The starting design is a nanobody (VHH) directed at a phage associated protein from Gammaproteobacteria; the target sequence may be just one domain of that protein.

Target: MANLTIEYGSLFRKEFANFPVKDQDAIVEFVEHIQNFGFTNLEGRNKSSDNVHKNDPHFAQKVKYARENHLWHYHIGILAFDLSKPFGDRTSEYVLHYQRVSDRVKIVDYSAHPPFNLPTASYLR

Starting nanobody: EVQLVESGGGLVQPGGSLRLSCAASGFAFEFYGMSWVRQAPGKGLEWVSYISDFEGNTNYADSVKGRFTISRDNSKNTLYLQMNSLRAEDTASYYCARISILLGYFDVWGQGTLVTVSS

Computed backbone of the complex, before any changes:
């Protein structure tokens, strides 16, 4: 059993009810998965958000911000997983943003990917 | 394993109060809307009250408005029903139930706790 403490950003909590029902379900599935199994055997790509593409015009700023705030993102399978990629590395149009420090996880934002945009500071509260 | 366990039922006089608890485990409680449903002896199920995910917006059956209060403590994965001004017609087994995110109906039920309102 994974022994994670899971928290939710204040804006995420407010916005969750307005997400489509399928998106809500996919988000809950991820949270329940990591509670039970940690980060093993996830279908979607799960990456530190400091893994910024070298051609990104804001490369240095994004790397710094992501590292300082311990940001990660998970491809949640919405609208669908790209099945041309292997299990564990499947991308999707939407990602769930979270902070990860030791055994603490804070779910902070949900957005389209691409574009590669990090949660603004207000979402981290 | 997904589980809901009710407690707090018992025998109480008319006009009395009880607080029911429902301990949730095995799922991300905070994401789910929850309800209390009751069944009087020999009768069908009657919806009592609802509380939404996170925000905790509430709704009540007319028969209990003003007397019953639903609440949740997401840090303890616990749902509550405060029942005041109890009447004989409140005698029932009380169940907590989880609302399916995808389907919108109750997909997980507790075993119930009996409330008897009698002189």
């Amino acid at each position: 059993m994974a022994n994670l403490t899971i928290e939710y950003g204040s804006l995420f909590r407010k916005e969750f009810a307005n997400f489509p029902v399928k998106d809500q379900d996919a988000i809950v599935e991820f949270v329940e998965h990591i509670q039970n199994f940690g980060f093993t055997n996830l279908e979607g790509r799960n990456k530190s958000s400091d893994n910024v593409h070298k051609n990104d015009p804001h490369f240095a700023q994004k790397v710094k911000y992501a590292r300082e705030n311990h940001l990660w993102h998970y491809h949640i399978g919405i609208l669908a997983f790209d099945l041309s990629k292997p299990f564990g590395d499947r991308t999707s149009e939407y990602v769930l943003h979270y902070q990860r420090v030791s055994d603490r996880v804070k779910i902070v934002d949900y957005s389209a990917h691409p574009p590669f945009n990090l949660p603004t500071a207000s979402y981290l509260r | 394993e997904v589980q809901l366990v009710e407690s707090g039922g018992g025998l109480v006089q008319p006009g009395g109060s009880l607080r029911l608890s429902c301990a949730a485990s095995g799922f991300a409680f905070e994401f789910y809307g929850m309800s209390w449903v009751r069944q009087a002896p020999g009768k069908g199920l009657e919806w009592v009250s609802y509380i939404s995910d996170f925000e905790g917006n509430t709704n009540y059956a007319d028969s209990v408005k003003g007397r019953f209060t639903i609440s949740r403590d997401n840090s303890k994965n616990t749902l509550y029903l405060q029942m005041n001004s109890l009447r004989a017609e409140d005698t029932a087994s009380y169940y907590c139930a989880r609302i399916s995110i995808l389907l919108g109906y109750f997909d997980v039920w507790g075993q119930g706790t009996l409330v008897t309102v009698s002189s």

Residues are numbered sequentially along each chain, not by an antibody scheme. All structures and binding effects here are predicted by computation, not measured in a laboratory.

The nanobody sits against a mostly helical surface, bordered by a strand carrying the target's Y8. From CDR1, F31 lies among the target's Y8, F16, I27, V28 and V31, while A28 and Y32 hydrogen-bond to the target's E32, and E30 forms a salt bridge with the target's R13. F54 in CDR2 meets the target's Y8, R13 and F16. In CDR3, I101 and L102 together cover the target's K22, D25 and V28.

## Design 1: I101W

I101W enlarges a CDR3 side chain that rests against the target's D25 and V28. The substitution is predicted to be damaging. The variant cannot be placed reliably on the target, so its contacts are unknown, but a broad, rigid indole may not fit where isoleucine does.

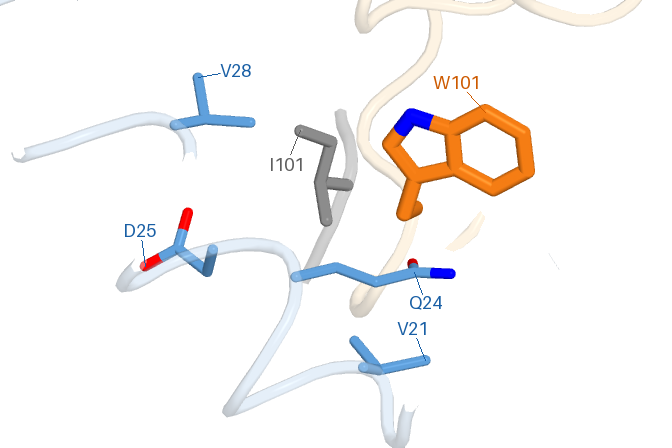
I101W overlaid on the earlier pose near the target's V21, Q24, D25 and V28, with the old side chain gray, the new one orange and target residues blue. Each close-up shows one of several predicted models, with close polar atoms joined by dashes; the description keeps to bonds found in a majority of the models.

## Design 2: A28Y and Y32F

Both substitutions affect contacts with the target's E32. The binder's A28 touches it and hydrogen-bonds to it through the backbone, while Y32 hydrogen-bonds to it and leans on the target's V28. By the score, the pair is inferior to the starting design. No dependable pose emerges. Crowding at 28 or loss of the hydroxyl at 32 could be responsible.

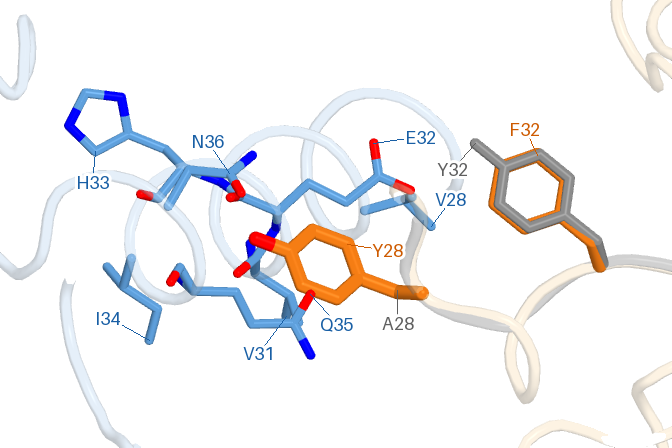
A28Y and Y32F overlaid on the earlier pose near the target's V28, V31, E32 and Q35.

## Design 3: Y32M

Y32M alone replaces the tyrosine that meets the target's V28 and E32. This is expected to hurt, and the binding geometry becomes uncertain. Methionine could supply nonpolar contact, but like phenylalanine it has no hydroxyl to offer the carboxylate, which suggests that the hydrogen bond matters.

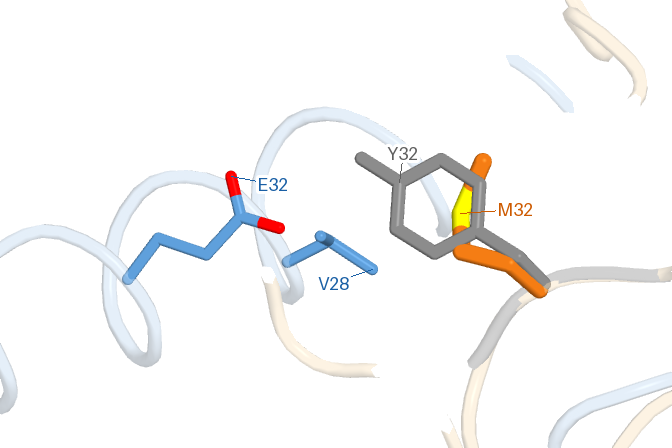
Y32M overlaid on the earlier pose beside the target's V28 and E32.

## Design 4: E30M and D53G

Two acidic side chains are removed. The binder's E30 lies against the target's Y8 and pairs with R13, whereas D53 only grazes the target's F16. The combination is predicted to be damaging and yields no trustworthy pose. Methionine cannot form the salt bridge, and glycine may loosen CDR2; the two effects cannot be separated here.

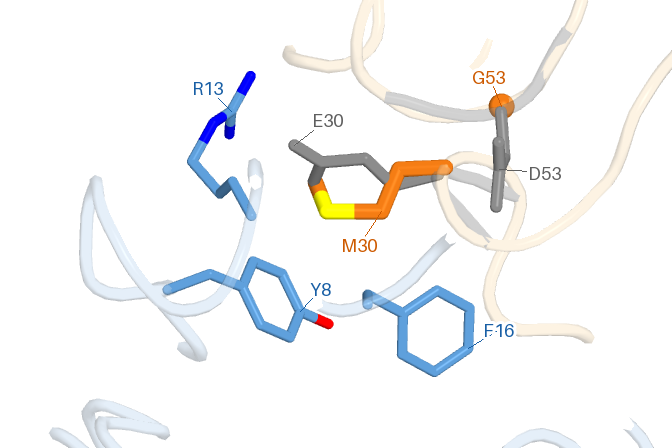
E30M and D53G overlaid on the earlier pose near the target's Y8, R13 and F16.

## Design 5: G26M and L103S

G26M in CDR1 and L103S in CDR3 change residues with no consistent target contact. Together they are superior by the score, and this becomes the best design so far. Neither new residue makes steady contact, and the binder's E30 even loses its salt bridge with the target's R13. The contacts do not explain the gain, though an effect on loop shape is possible.

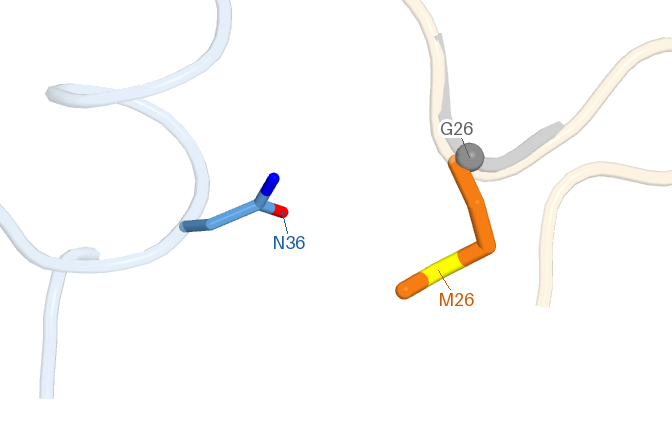
G26M shown with the target's N36.

## Design 6: F31Y

F31Y adds a hydroxyl to the ring nestled among the target's Y8, F16, I27, V28 and V31. The change is expected to hurt badly. The complex can no longer be modelled with confidence. The hydroxyl probably lengthens the side chain too much, or buries a polar group in a greasy pocket without a partner.

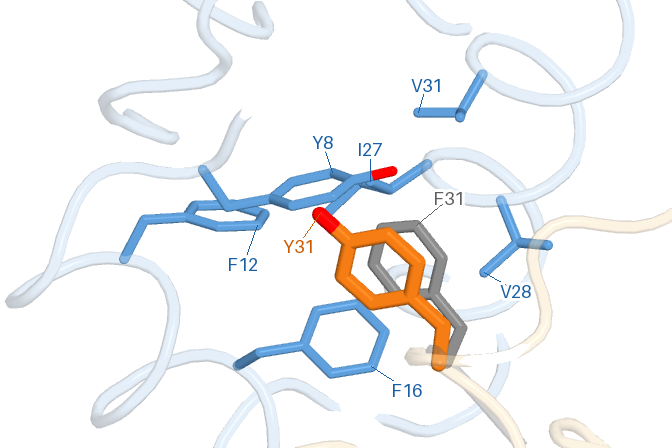
F31Y overlaid on the earlier pose among the target's Y8, F12, F16, I27, V28 and V31.

## Design 7: A28S

A28S also adds a hydroxyl, here to the alanine that touches the target's E32 and bonds to it through the backbone. The result is inferior by the score, with no reliable placement. Serine keeps the same backbone groups, so its side chain may simply be too polar or too large for this close approach.

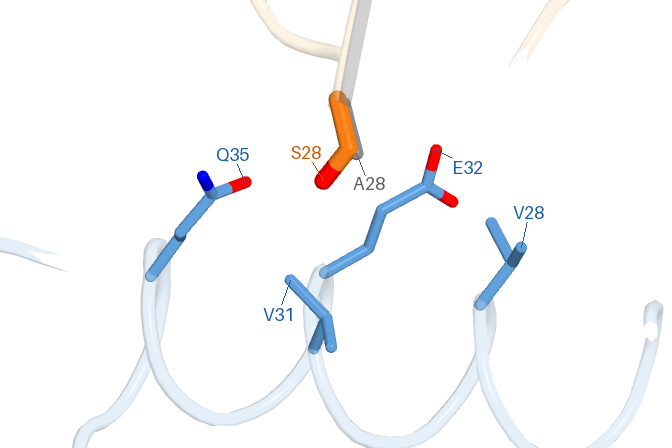
A28S overlaid on the earlier pose near the target's V28, V31, E32 and Q35.

## Design 8: E55W

E55W replaces a CDR2 glutamate that just brushes the target's R13 and K14. It is predicted to be highly damaging, and the pose is left unresolved. Both neighbors are positively charged, and electrostatic attraction needs little direct contact. Losing the negative charge, adding bulk, or both may account for the drop.

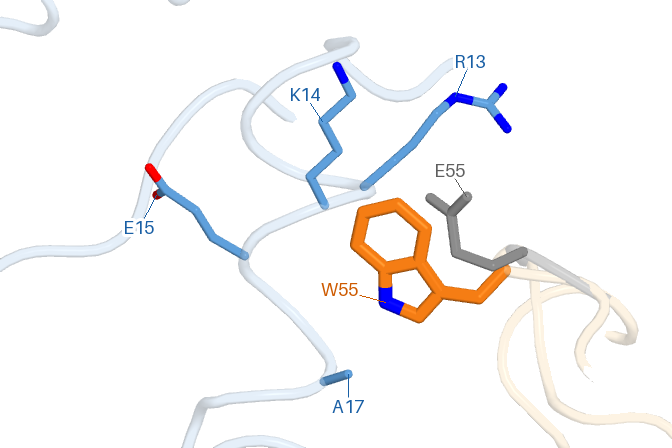
E55W overlaid on the earlier pose near the target's R13, K14, E15 and A17.

## Design 9: F31L

F31L puts a smaller, aliphatic side chain in place of the ring surrounded by the target's Y8, F16, I27, V28 and V31. The substitution is predicted to be advantageous and joins the best design so far. Leucine keeps all those contacts except I27, and the salt bridge between the binder's E30 and the target's R13 returns. A less bulky hydrophobic residue may let CDR1 settle more comfortably.

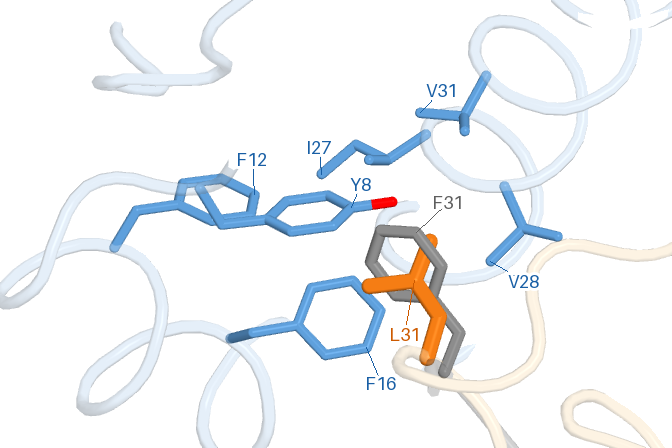
F31L among the target's Y8, F12, F16, I27, V28 and V31.

## Design 10: D53A and L102F

In the best design so far, D53 rests against the target's F16, and L102 against the target's K22 and D25. D53A with L102F is far inferior by the score. A53 has no lasting contact, and F102 gives up both of leucine's partners for a glancing touch on the target's V21. Contact is thus lost in two loops, and either loss could contribute.

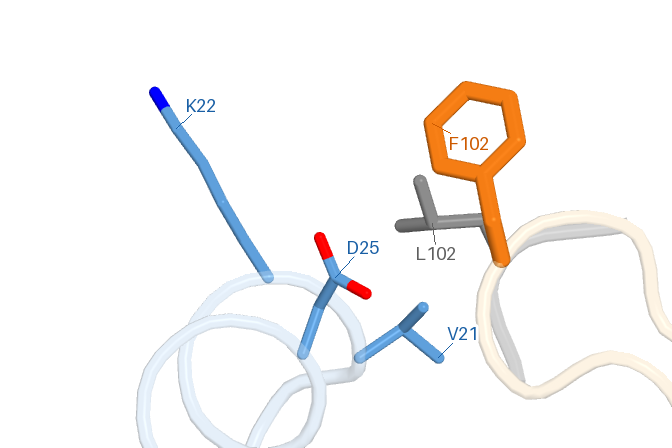
L102F beside the target's V21, K22 and D25.

## Design 11: L31I and D53E

These are conservative substitutions. The binder's L31 contacts the target's Y8, F16, V28 and V31, and D53 also contacts F16. The pair is predicted to be tolerated, with essentially no change, and is not carried forward. I31 keeps its predecessor's contacts apart from V31, and E53 still meets F16. Similar chemistry seems to give a similar fit, although opposing effects could cancel.

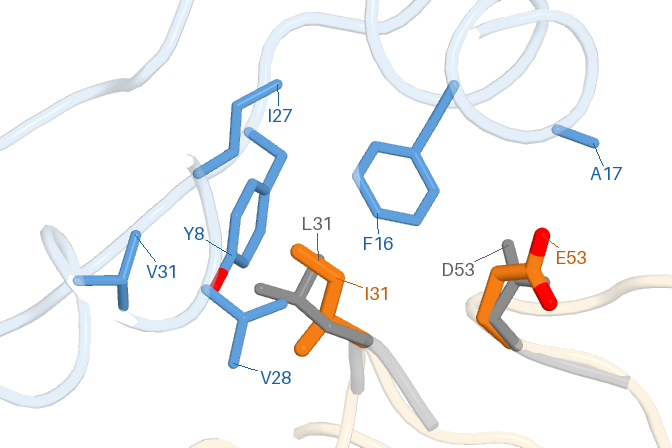
L31I and D53E near the target's Y8, F16, A17, I27, V28 and V31.

## Design 12: F54R

F54R exchanges the CDR2 ring lying against the target's Y8, R13 and F16 for a positively charged side chain. This is expected to hurt severely. No credible pose is found. Arginine would give up the aromatic packing and bring a like charge close to the target's R13, both plausible costs.

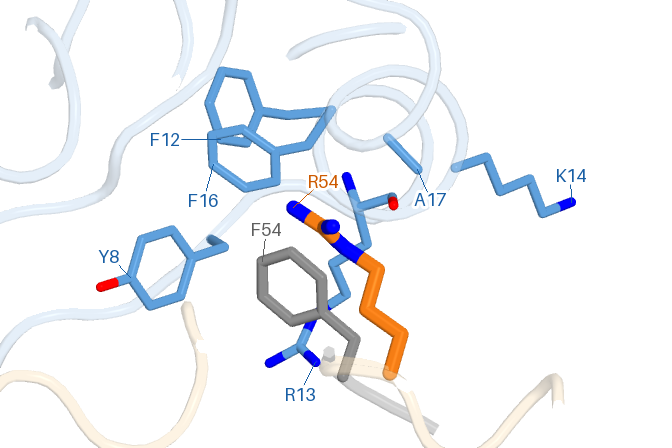
F54R overlaid on the earlier pose near the target's Y8, R13, F16 and A17.

## Design 13: L31Y and S100L

L31Y alters the residue that meets the target's Y8, F16, V28 and V31, while S100L alters a CDR3 residue with no stable target contact. By the score, this design is much inferior, and its placement is uncertain. Tyrosine at 31 fared poorly on its own in design 6, making it the likelier cause, but S100L is not tested separately.

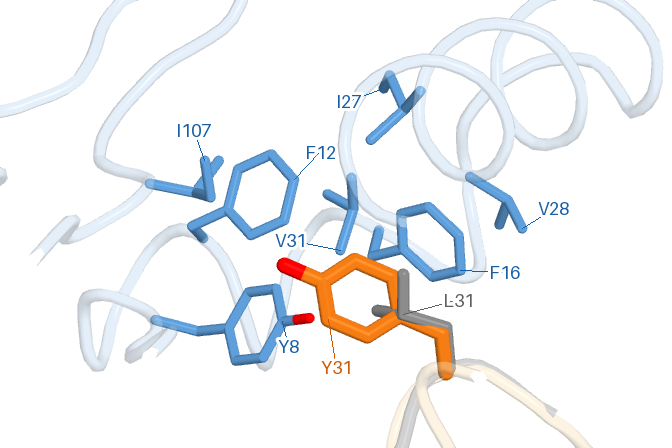
L31Y overlaid on the earlier pose near the target's Y8, F16, I27, V28 and V31.

## Design 14: L102F

L102F now appears alone, replacing the leucine that lies along the target's K22 and D25. It is predicted to be strongly damaging, with no well-defined pose. This substitution could therefore account for the result of design 10 without D53A. Leucine may fit against the carbon stems of these charged residues in a way a flat ring cannot.

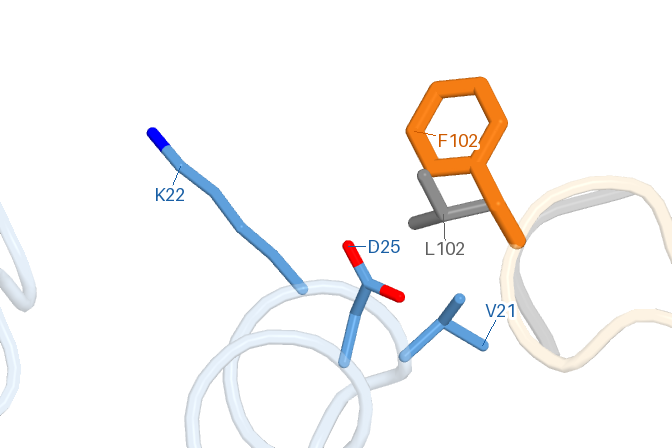
L102F shown with the target's V21, K22 and D25.

## Design 15: F27L and Y105T

F27L changes a CDR1 ring that only skims the target's E32 and Q35, and Y105T changes a CDR3 residue without persistent target contact. The pair is expected to help, and both enter the best design so far.

L27 sits against the target's M1, E32 and Q35, while T105 makes no steady contact. The binder's A28 shifts too, leaving the target's E32 to touch V31 and form a backbone hydrogen bond with Q35. The smaller leucine may allow CDR1 to reseat along the helix, though an indirect contribution from Y105T cannot be excluded.

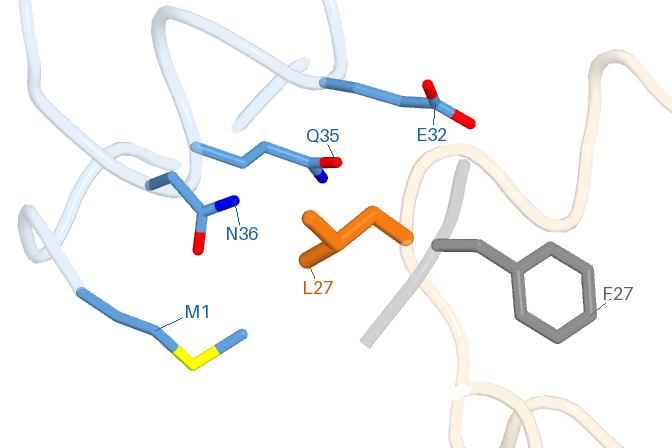
F27L beside the target's M1, E32, Q35 and N36.

## Design 16: D53G and L102Y

D53G removes the side chain touching the target's F16, and L102Y replaces the leucine against the target's K22 and D25. The combination is inferior by the score. G53 makes no regular contact, and Y102 only brushes the target's V21 and D25. This is consistent with rings fitting poorly at 102, but the lost contact at 53 may share the blame.

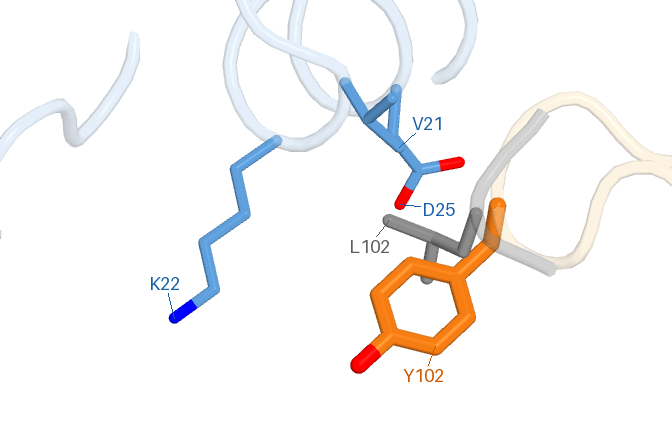
L102Y near the target's V21, K22 and D25.

## Design 17: D53Y

D53Y substitutes an aromatic ring for the aspartate next to the target's F16. It is predicted to be advantageous and is kept. Y53 contacts both F16 and A17 of the target, and probably covers this nonpolar patch better than a short, charged side chain does. Elsewhere, the binder's L31 loses contact with F16, and E30 trades its salt bridge with the target's R13 for a hydrogen bond to Y8.

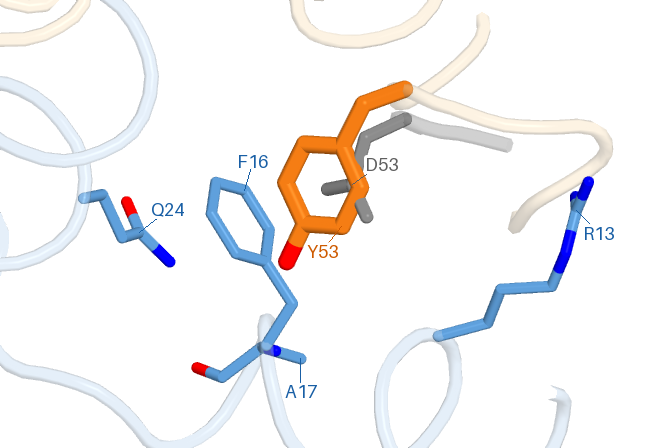
D53Y near the target's R13, F16, A17 and Q24.

## The resulting nanobody

Design 17 is the best overall, carrying G26M, F27L, F31L, D53Y, L103S and Y105T. It is far superior to the start by the score, and its interface is predicted with confidence. In this model, the binder's L27 also reaches the target's N36, I101 also reaches Q24, and E55 forms the salt bridge with R13.

Final nanobody: EVQLVESGGGLVQPGGSLRLSCAASMLAFELYGMSWVRQAPGKGLEWVSYISYFEGNTNYADSVKGRFTISRDNSKNTLYLQMNSLRAEDTASYYCARISILSGTFDVWGQGTLVTVSS

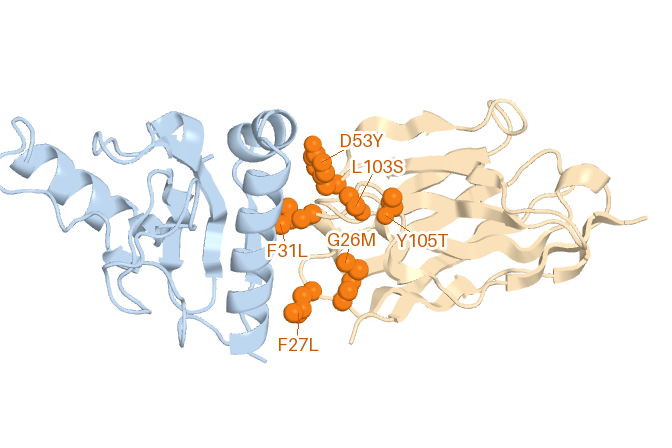
The whole final complex, with the target pale blue, the binder pale orange and the side chains that differ from the start as orange spheres.

## What this target wants from a binder

The predictions favor closely fitted hydrophobic side chains at the center of the site. Binder position 31, facing the target's Y8, V28 and V31, prefers leucine to phenylalanine and appears to accept isoleucine. Aromatic residues at binder positions 53 and 54 cover the patch around the target's F16. In CDR3, the predictions favor keeping the aliphatic I101 and L102 along the helix from the target's K22 to V28, and in CDR1, L27 and a small A28 near the target's Q35.

Polar partners surround this center: the binder's Y32 for the target's E32, E30 for Y8 or R13, and E55 for R13. The models argue against tyrosine at 31, arginine at 54, tryptophan at 55 or 101, rings at 102, serine at 28 and replacing the tyrosine at 32. Added bulk is predicted to pay off at 53, while the central pocket and the CDR3 contacts favor compact, nonpolar side chains.